A binder for this site has to solve a mixed chemical problem. The helices of the target, a SnoaL-like domain-containing protein from Aspergillus, present hydrophobic side chains among acidic and basic ones, so covering the greasy parts also brings a binder close to charges of both signs.

The target sequence is: MAQREMPIEQTLLSKEDIHAIFKPLSDGDMATFFDNVADDVDWTVKGTFFQIAGHYTSKAELARAMSVLNTVWATPLKLVVTHILWDGSRAAVELKAEDTYCRNGLPFTNEYAWICRFNAENKIVELRAYMDTDFVTQAIAQNTQVD

The starting design, a helical minibinder of 64 residues, is: SRREELRAAARRVIEEILREHPGATRLEHANLVLERADELGITSGNDLFAFQPYAFEAIDELRQ

Every structure and every judgment of binding here comes from computer prediction, not from measurement. Each variant is made from the best design so far, the incumbent, and compared with it. Substitutions are always in the binder, and the target's residues are labelled as such.

The first variant is R3→S + L27→V + I42→V. R3, in helix 1, forms salt bridges with target D29 and D35, hydrogen-bonds to target T32 and rests on target A31. L27 grazes target T144, and I42 grazes target R64. The variant ranks far worse than the start, with no reliable placement on the target. Serine lacks arginine's reach and charge, a plausible cause, though the valines may share the blame.

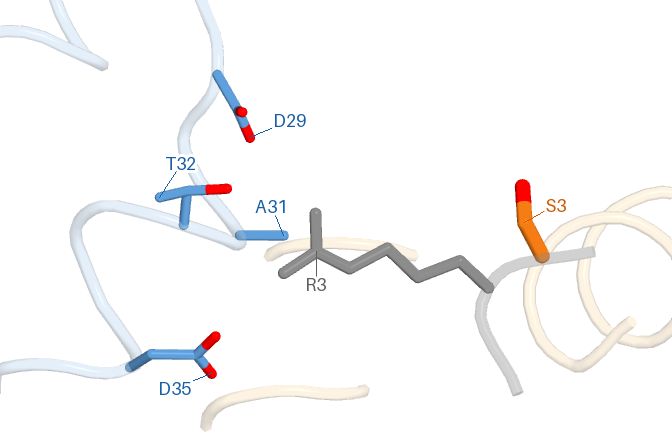
R3→S beside target D29, A31, T32 and D35, with the old side chain in gray, the new one in orange and target residues in blue. Only one of the repeated predictions is pictured each time, with dashes for its possible hydrogen bonds; some don't hold up in repeat predictions, and the text doesn't count them.

E61→A removes an acid from helix 3 that has no lasting contact with the target. The result is a better predicted binder and becomes the incumbent. Alanine makes no lasting contact either, and binder R26 loses its hydrogen bond to the backbone of target T71. The contacts do not explain the gain, which may reflect alanine's preference for helices.

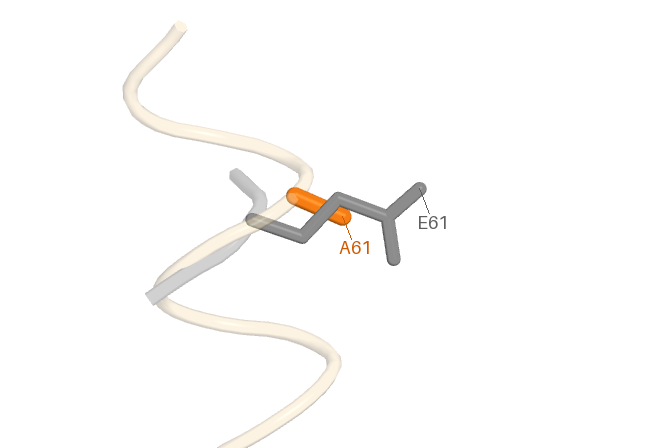
E61→A, with no target residue near enough to draw.

R3→E + S44→D + F49→H alters the same arginine, a loop serine that brushes target A60, and a helix 3 phenylalanine nestled among target F34, K59, L62 and A63. This variant is far inferior by the score, and the model cannot settle on a complex. Glutamate would face acids and histidine would bring polarity to a hydrophobic patch, but neither effect is isolated.

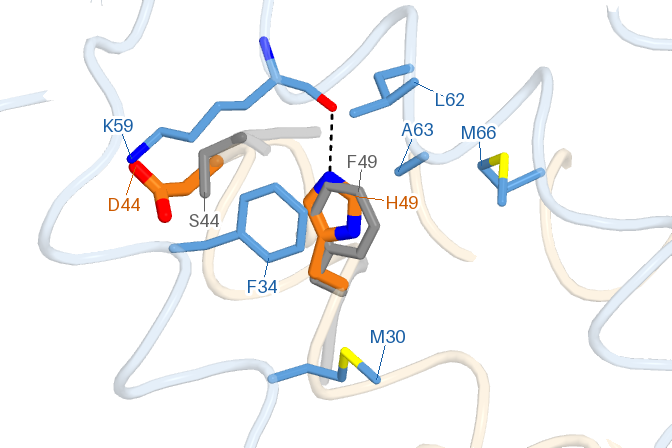
F49→H and S44→D, with target residues including M30, F34, L62 and A63.

In D38→L + L48→R + F49→M, the phenylalanine changes along with D38, which pairs with target R64, and L48, which lies against target A60, A63 and R64. The predicted loss is large, and no dependable pose emerges. Removing an acid and adding a base near target R64 could turn attraction into repulsion, and methionine may fill the ring's space poorly.

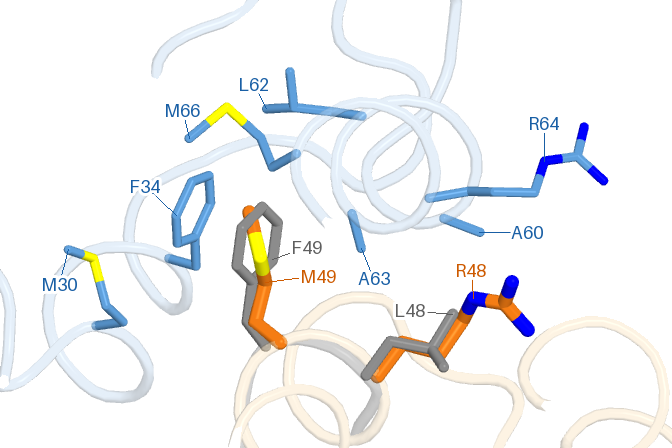
F49→M and L48→R, with target residues including F34, A60, A63 and R64.

Next comes H29→Q + S44→D + N46→S. H29 has no regular partner on the target, S44 skims target A60, and N46, early in helix 3, hydrogen-bonds to target D35 and K59. The variant ranks better, and all three substitutions are carried forward. S46 retains the bond to target K59, Q29 stays out of contact, and D44 sits near the like charge of target D39. Nothing here clearly accounts for the gain, but D44 is evidently tolerable.

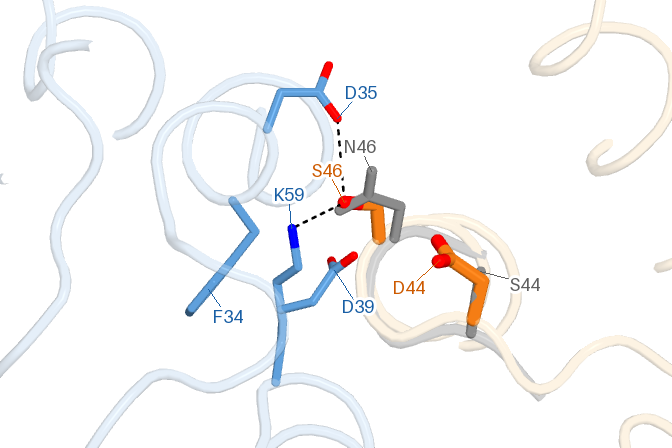
N46→S and S44→D near target F34, D35, D39 and K59.

S46→D replaces the serine that now hydrogen-bonds to target K59. By the model, this variant is less likely to bind. The aspartate forms a salt bridge with that lysine, and binder F49 picks up target M66, but the new charge also lies close to target D35 and D39. Repulsion from these acids probably outweighs the bridge, so judge a charge by all its neighbors.

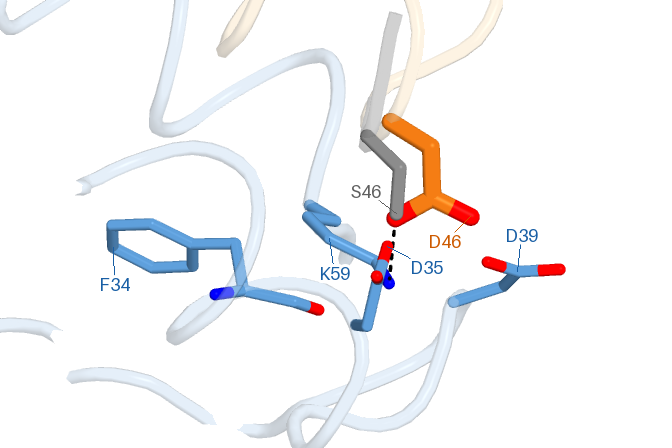
S46→D among target F34, D35, D39 and K59.

A55→V enlarges a helix 3 residue that makes no sustained contact with the target. The variant ranks far worse. Valine makes none either, so the interface offers no explanation; its branched side chain may fit poorly within this version of the binder.

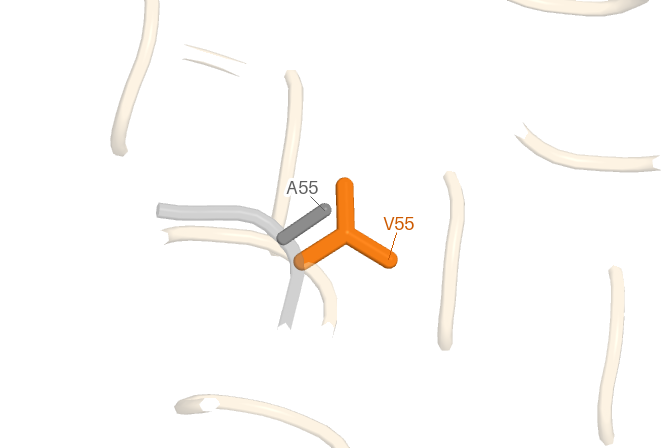
A55→V, with no target residue within drawing range.

I14→A + P53→A + R63→Q changes two residues that do not engage the target, and an arginine that pairs with target D147 while lying near the positive target R103. This design is superior by the score and takes over as incumbent. None of the new residues holds a contact, but others shift. Binder R26 gains a backbone hydrogen bond to target D147, S46 gains a hydrogen bond to the backbone of target F34, and F49 exchanges target K59 for M30. Relief of charge repulsion or a more regular helix 3 without proline could be responsible, though no substitution can be credited individually.

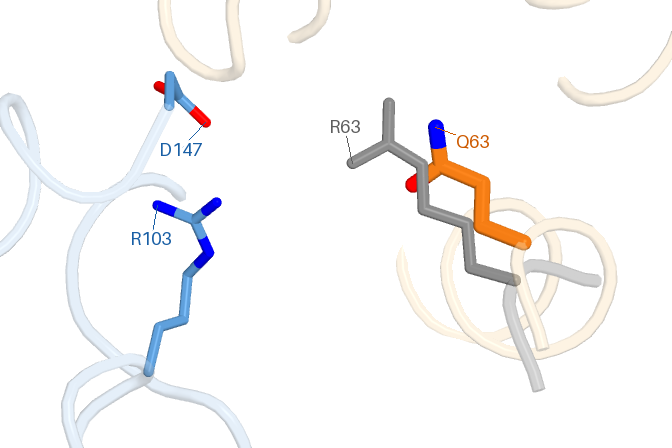
R63→Q beside target R103 and D147.

A55→V is now tried on this incumbent, where A55 again lacks a target partner. The ranking is about unchanged, and alanine stays. Valine still does not engage the target. The contrast with its earlier trial suggests that its cost depends on the surrounding binder, perhaps on the room left by I14→A or the removal of the proline.

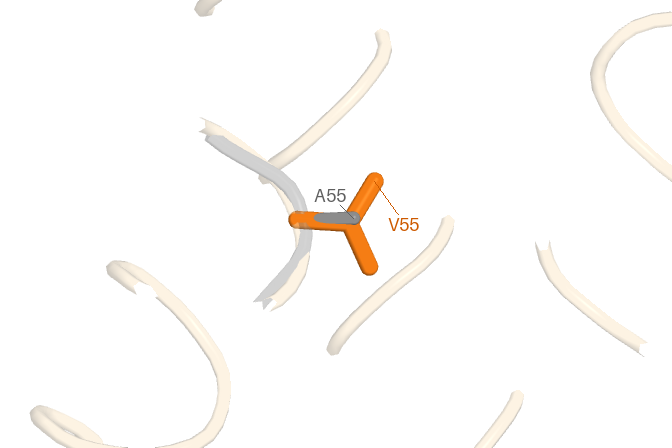
A55→V in the newer background, with no target residue close enough to show.

D44→N + L48→F + F56→R changes the acid near target D39, the leucine against target A60 and R64, and a ring resting on target N70. It is a far poorer predicted binder, without a trustworthy pose. Phenylalanine may be too bulky at 48, or arginine a poor replacement for the ring at 56. Any benefit from neutralizing D44 is hidden.

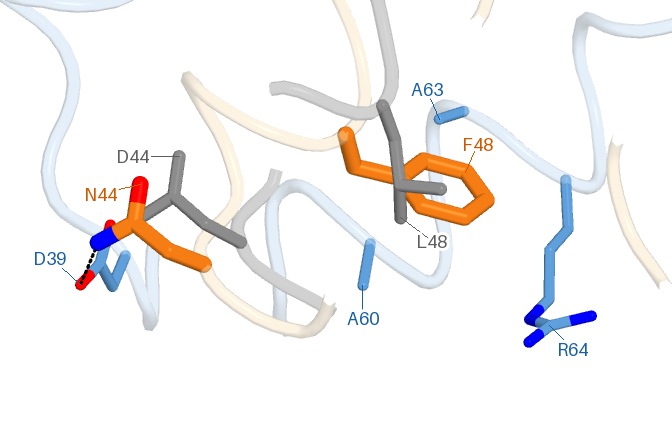
L48→F and D44→N, with target D39, A60, A63 and R64.

G45→D adds a side chain where helix 3 passes lightly over target K59, A60 and A63. By the model, binding becomes far less likely, and the complex is no longer well defined. Glycine's slight contact may mean that the chains approach too closely for a side chain, although the added charge could also matter.

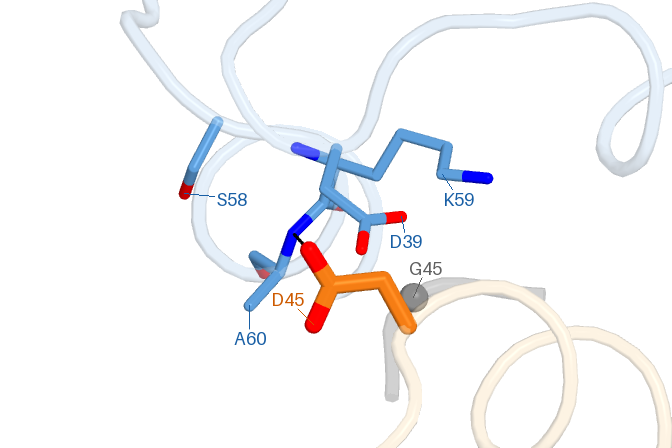
G45→D near target D39, S58, K59 and A60.

R26→F + L34→I + D44→F starts from an arginine that lies against target T71 and R103, despite the latter's like charge, and hydrogen-bonds to the backbone of target N70 and, through its own backbone, to target D147. L34 meets target R64 and S67, and D44 neighbors target D39. The variant is far inferior by the score. F26 keeps the packing without the hydrogen bonds, I34 keeps leucine's partners, and F44 leans on target D39. Binder D60 gains a salt bridge to target R103, while T25 and L27 lose target D147 and T71, respectively. The cause could lie at any of the substituted positions.

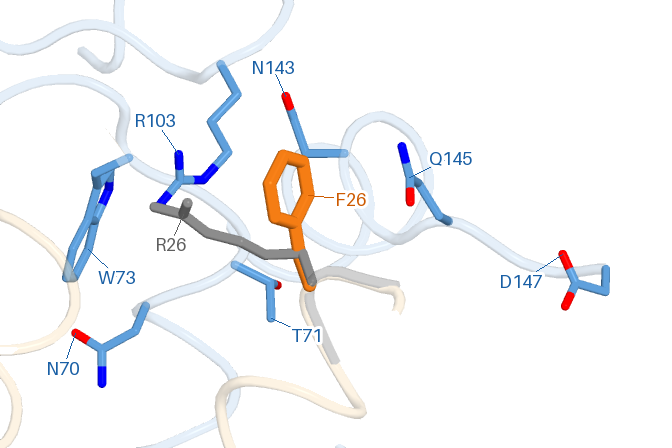
R26→F, with target residues including N70, T71, R103 and D147.

R26→T changes only that arginine, with its hydrogen bonds to target N70 and D147. The variant ranks about level, so the incumbent stands. Threonine keeps the contacts with target T71 and R103 but not the hydrogen bonds; binder D60 again pairs with target R103, and T25 leaves target D147. Those bonds thus seem dispensable, or offset by better electrostatics, and their loss alone is unlikely to explain the previous result.

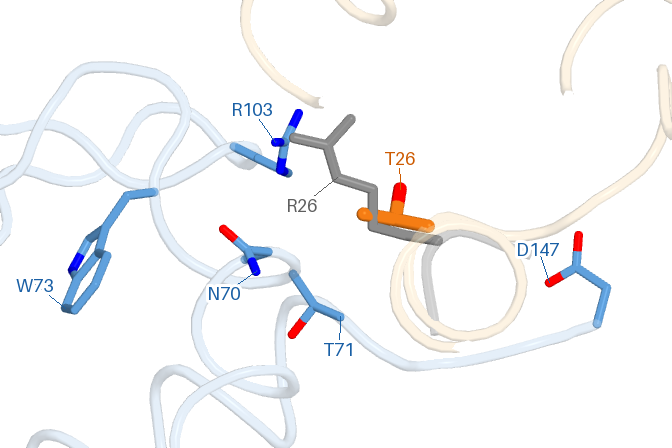
R26→T with target N70, T71, W73, R103 and D147.

G45→F returns to the glycine beside target K59, A60 and A63. A large predicted loss follows, with no credible docking. Since an uncharged ring fares as badly as an acid, lack of space is the simplest inference.

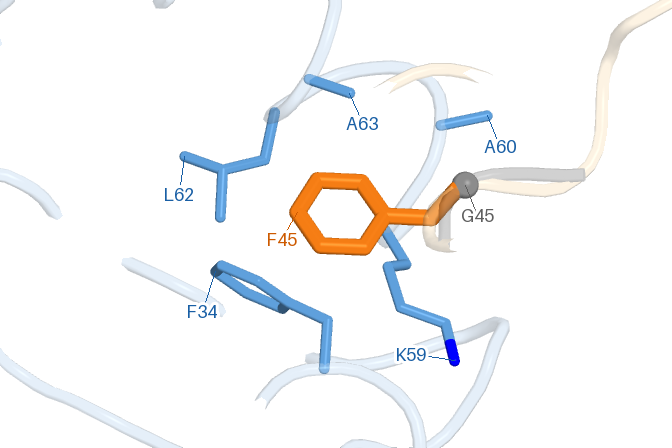
G45→F laid onto the earlier design's pose, with target F34, K59, A60, L62 and A63.

R3→Y + T25→N + A50→P involves the salt bridge to target D35, a loop contact with target D147, and a faint touch on target A31. The variant ranks far worse. Y3 hydrogen-bonds to target T32, both Y3 and P50 meet target A31, and N25 lies against target V146. Binder R2 takes over the salt bridge, while R26 loses its bond to target D147. Proline may distort helix 3 enough to outweigh the new contacts, but it is not tested alone.

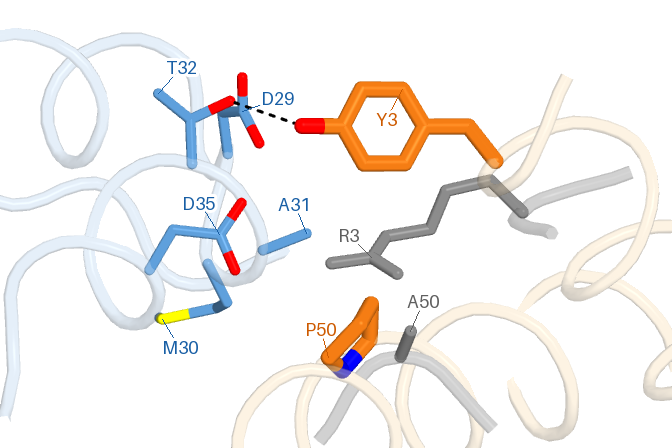
R3→Y and A50→P, with target D29, M30, A31, T32 and D35.

In T43→P + S46→D + Q52→F, the threonine only skirts target A60. S46 hydrogen-bonds to target D35, K59 and the backbone of F34, and Q52 to target N70 and the backbone of A63. By the model, this variant is far less likely to bind, and its position is uncertain. Aspartate at 46 was already unfavorable alone, and phenylalanine cannot reproduce glutamine's hydrogen bonds, which may compound the damage.

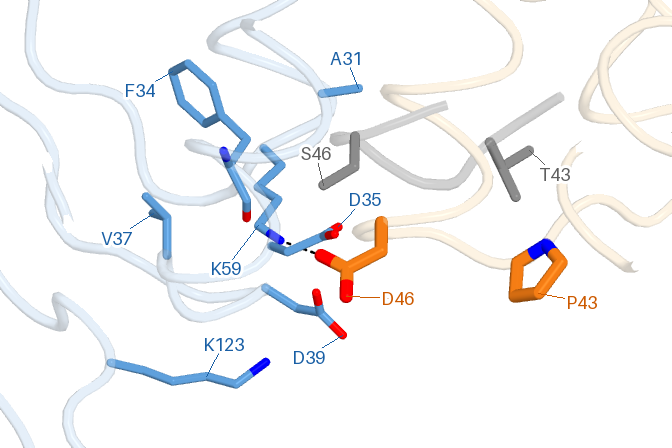
S46→D and T43→P, with target residues including F34, D35, D39 and K59.

G45→S + L48→Y + F56→M changes the glycine by target A60, the leucine against target A60 and R64, and the ring on target N70. The outcome is a much poorer predicted binder with no convincing pose. Crowding at 45 and 48 would fit the earlier results, though this does not show that serine alone is too large.

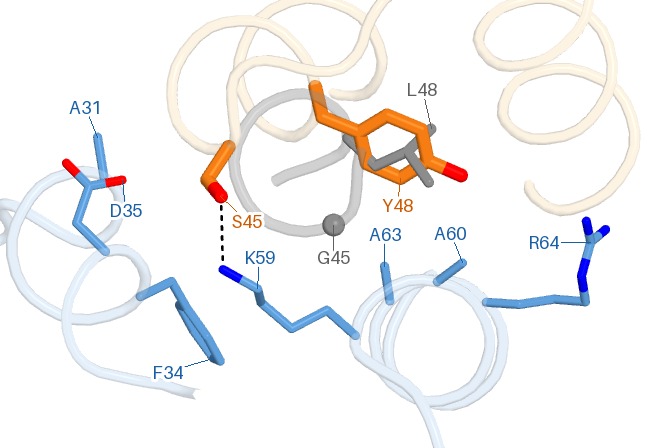
L48→Y and G45→S, with target residues including K59, A60, A63 and R64.

A30→K + F49→Y + A50→S replaces alanines that graze target S67 and A31, respectively, and the ring seated among target M30, F34, L62 and A63. The variant is far inferior by the score. K30 reaches target S67 and V68, and S50 still grazes target A31. Y49 retains only target M30 and F34, while binder L27 and L48 lose target T71 and A60, respectively. The tyrosine hydroxyl or the long lysine may be pushing the surfaces apart.

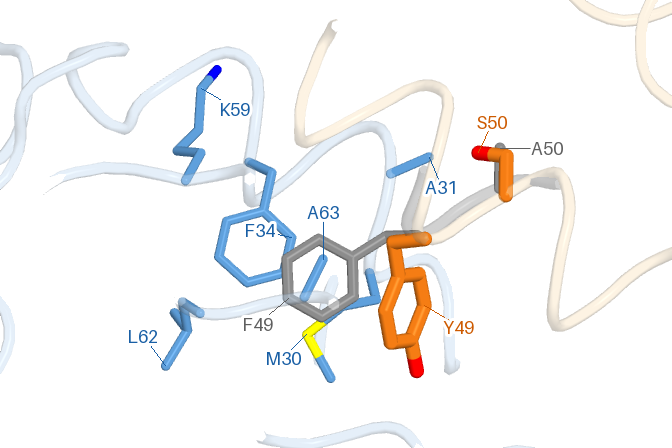
F49→Y and A50→S, with target residues including M30, A31, F34, L62 and A63.

The best design overall is the eighth variant, which carries I14→A, H29→Q, S44→D, N46→S, P53→A, E61→A and R63→Q. It ranks far better than the start and has a confidently predicted interface.

Its sequence is: SRREELRAAARRVAEEILREHPGATRLEQANLVLERADELGITDGSDLFAFQAYAFEAIDALQQ

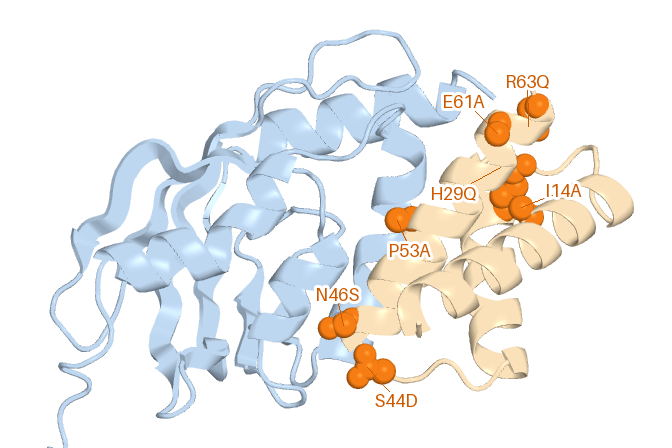
The final complex, with the target in pale blue, the binder in pale orange and side chains that differ from the start as orange spheres.

The predictions favor a binder whose helix 3 fits closely against this target, with glycine at 45, leucine at 48 against target A60 and R64, and phenylalanine at 49 among target M30, F34, L62 and A63. Around that center, they favor a small, neutral hydrogen-bonding residue at 46, Q52 bonded to target A63 and N70, and F56 resting on target N70. Binder R3 pairs with target D35, while D38 and L34 meet target R64. The evidence is most direct at 45 and 46, because the other positions changed only in combinations. Position 26 accepts either arginine or threonine, and several substitutions in the improved designs lie outside the interface, so the binder's own fold deserves attention too. The predictions argue against added bulk at 45 and an acid at 46 and, less certainly, against larger residues at 48, replacing the ring at 49, or proline within helix 3.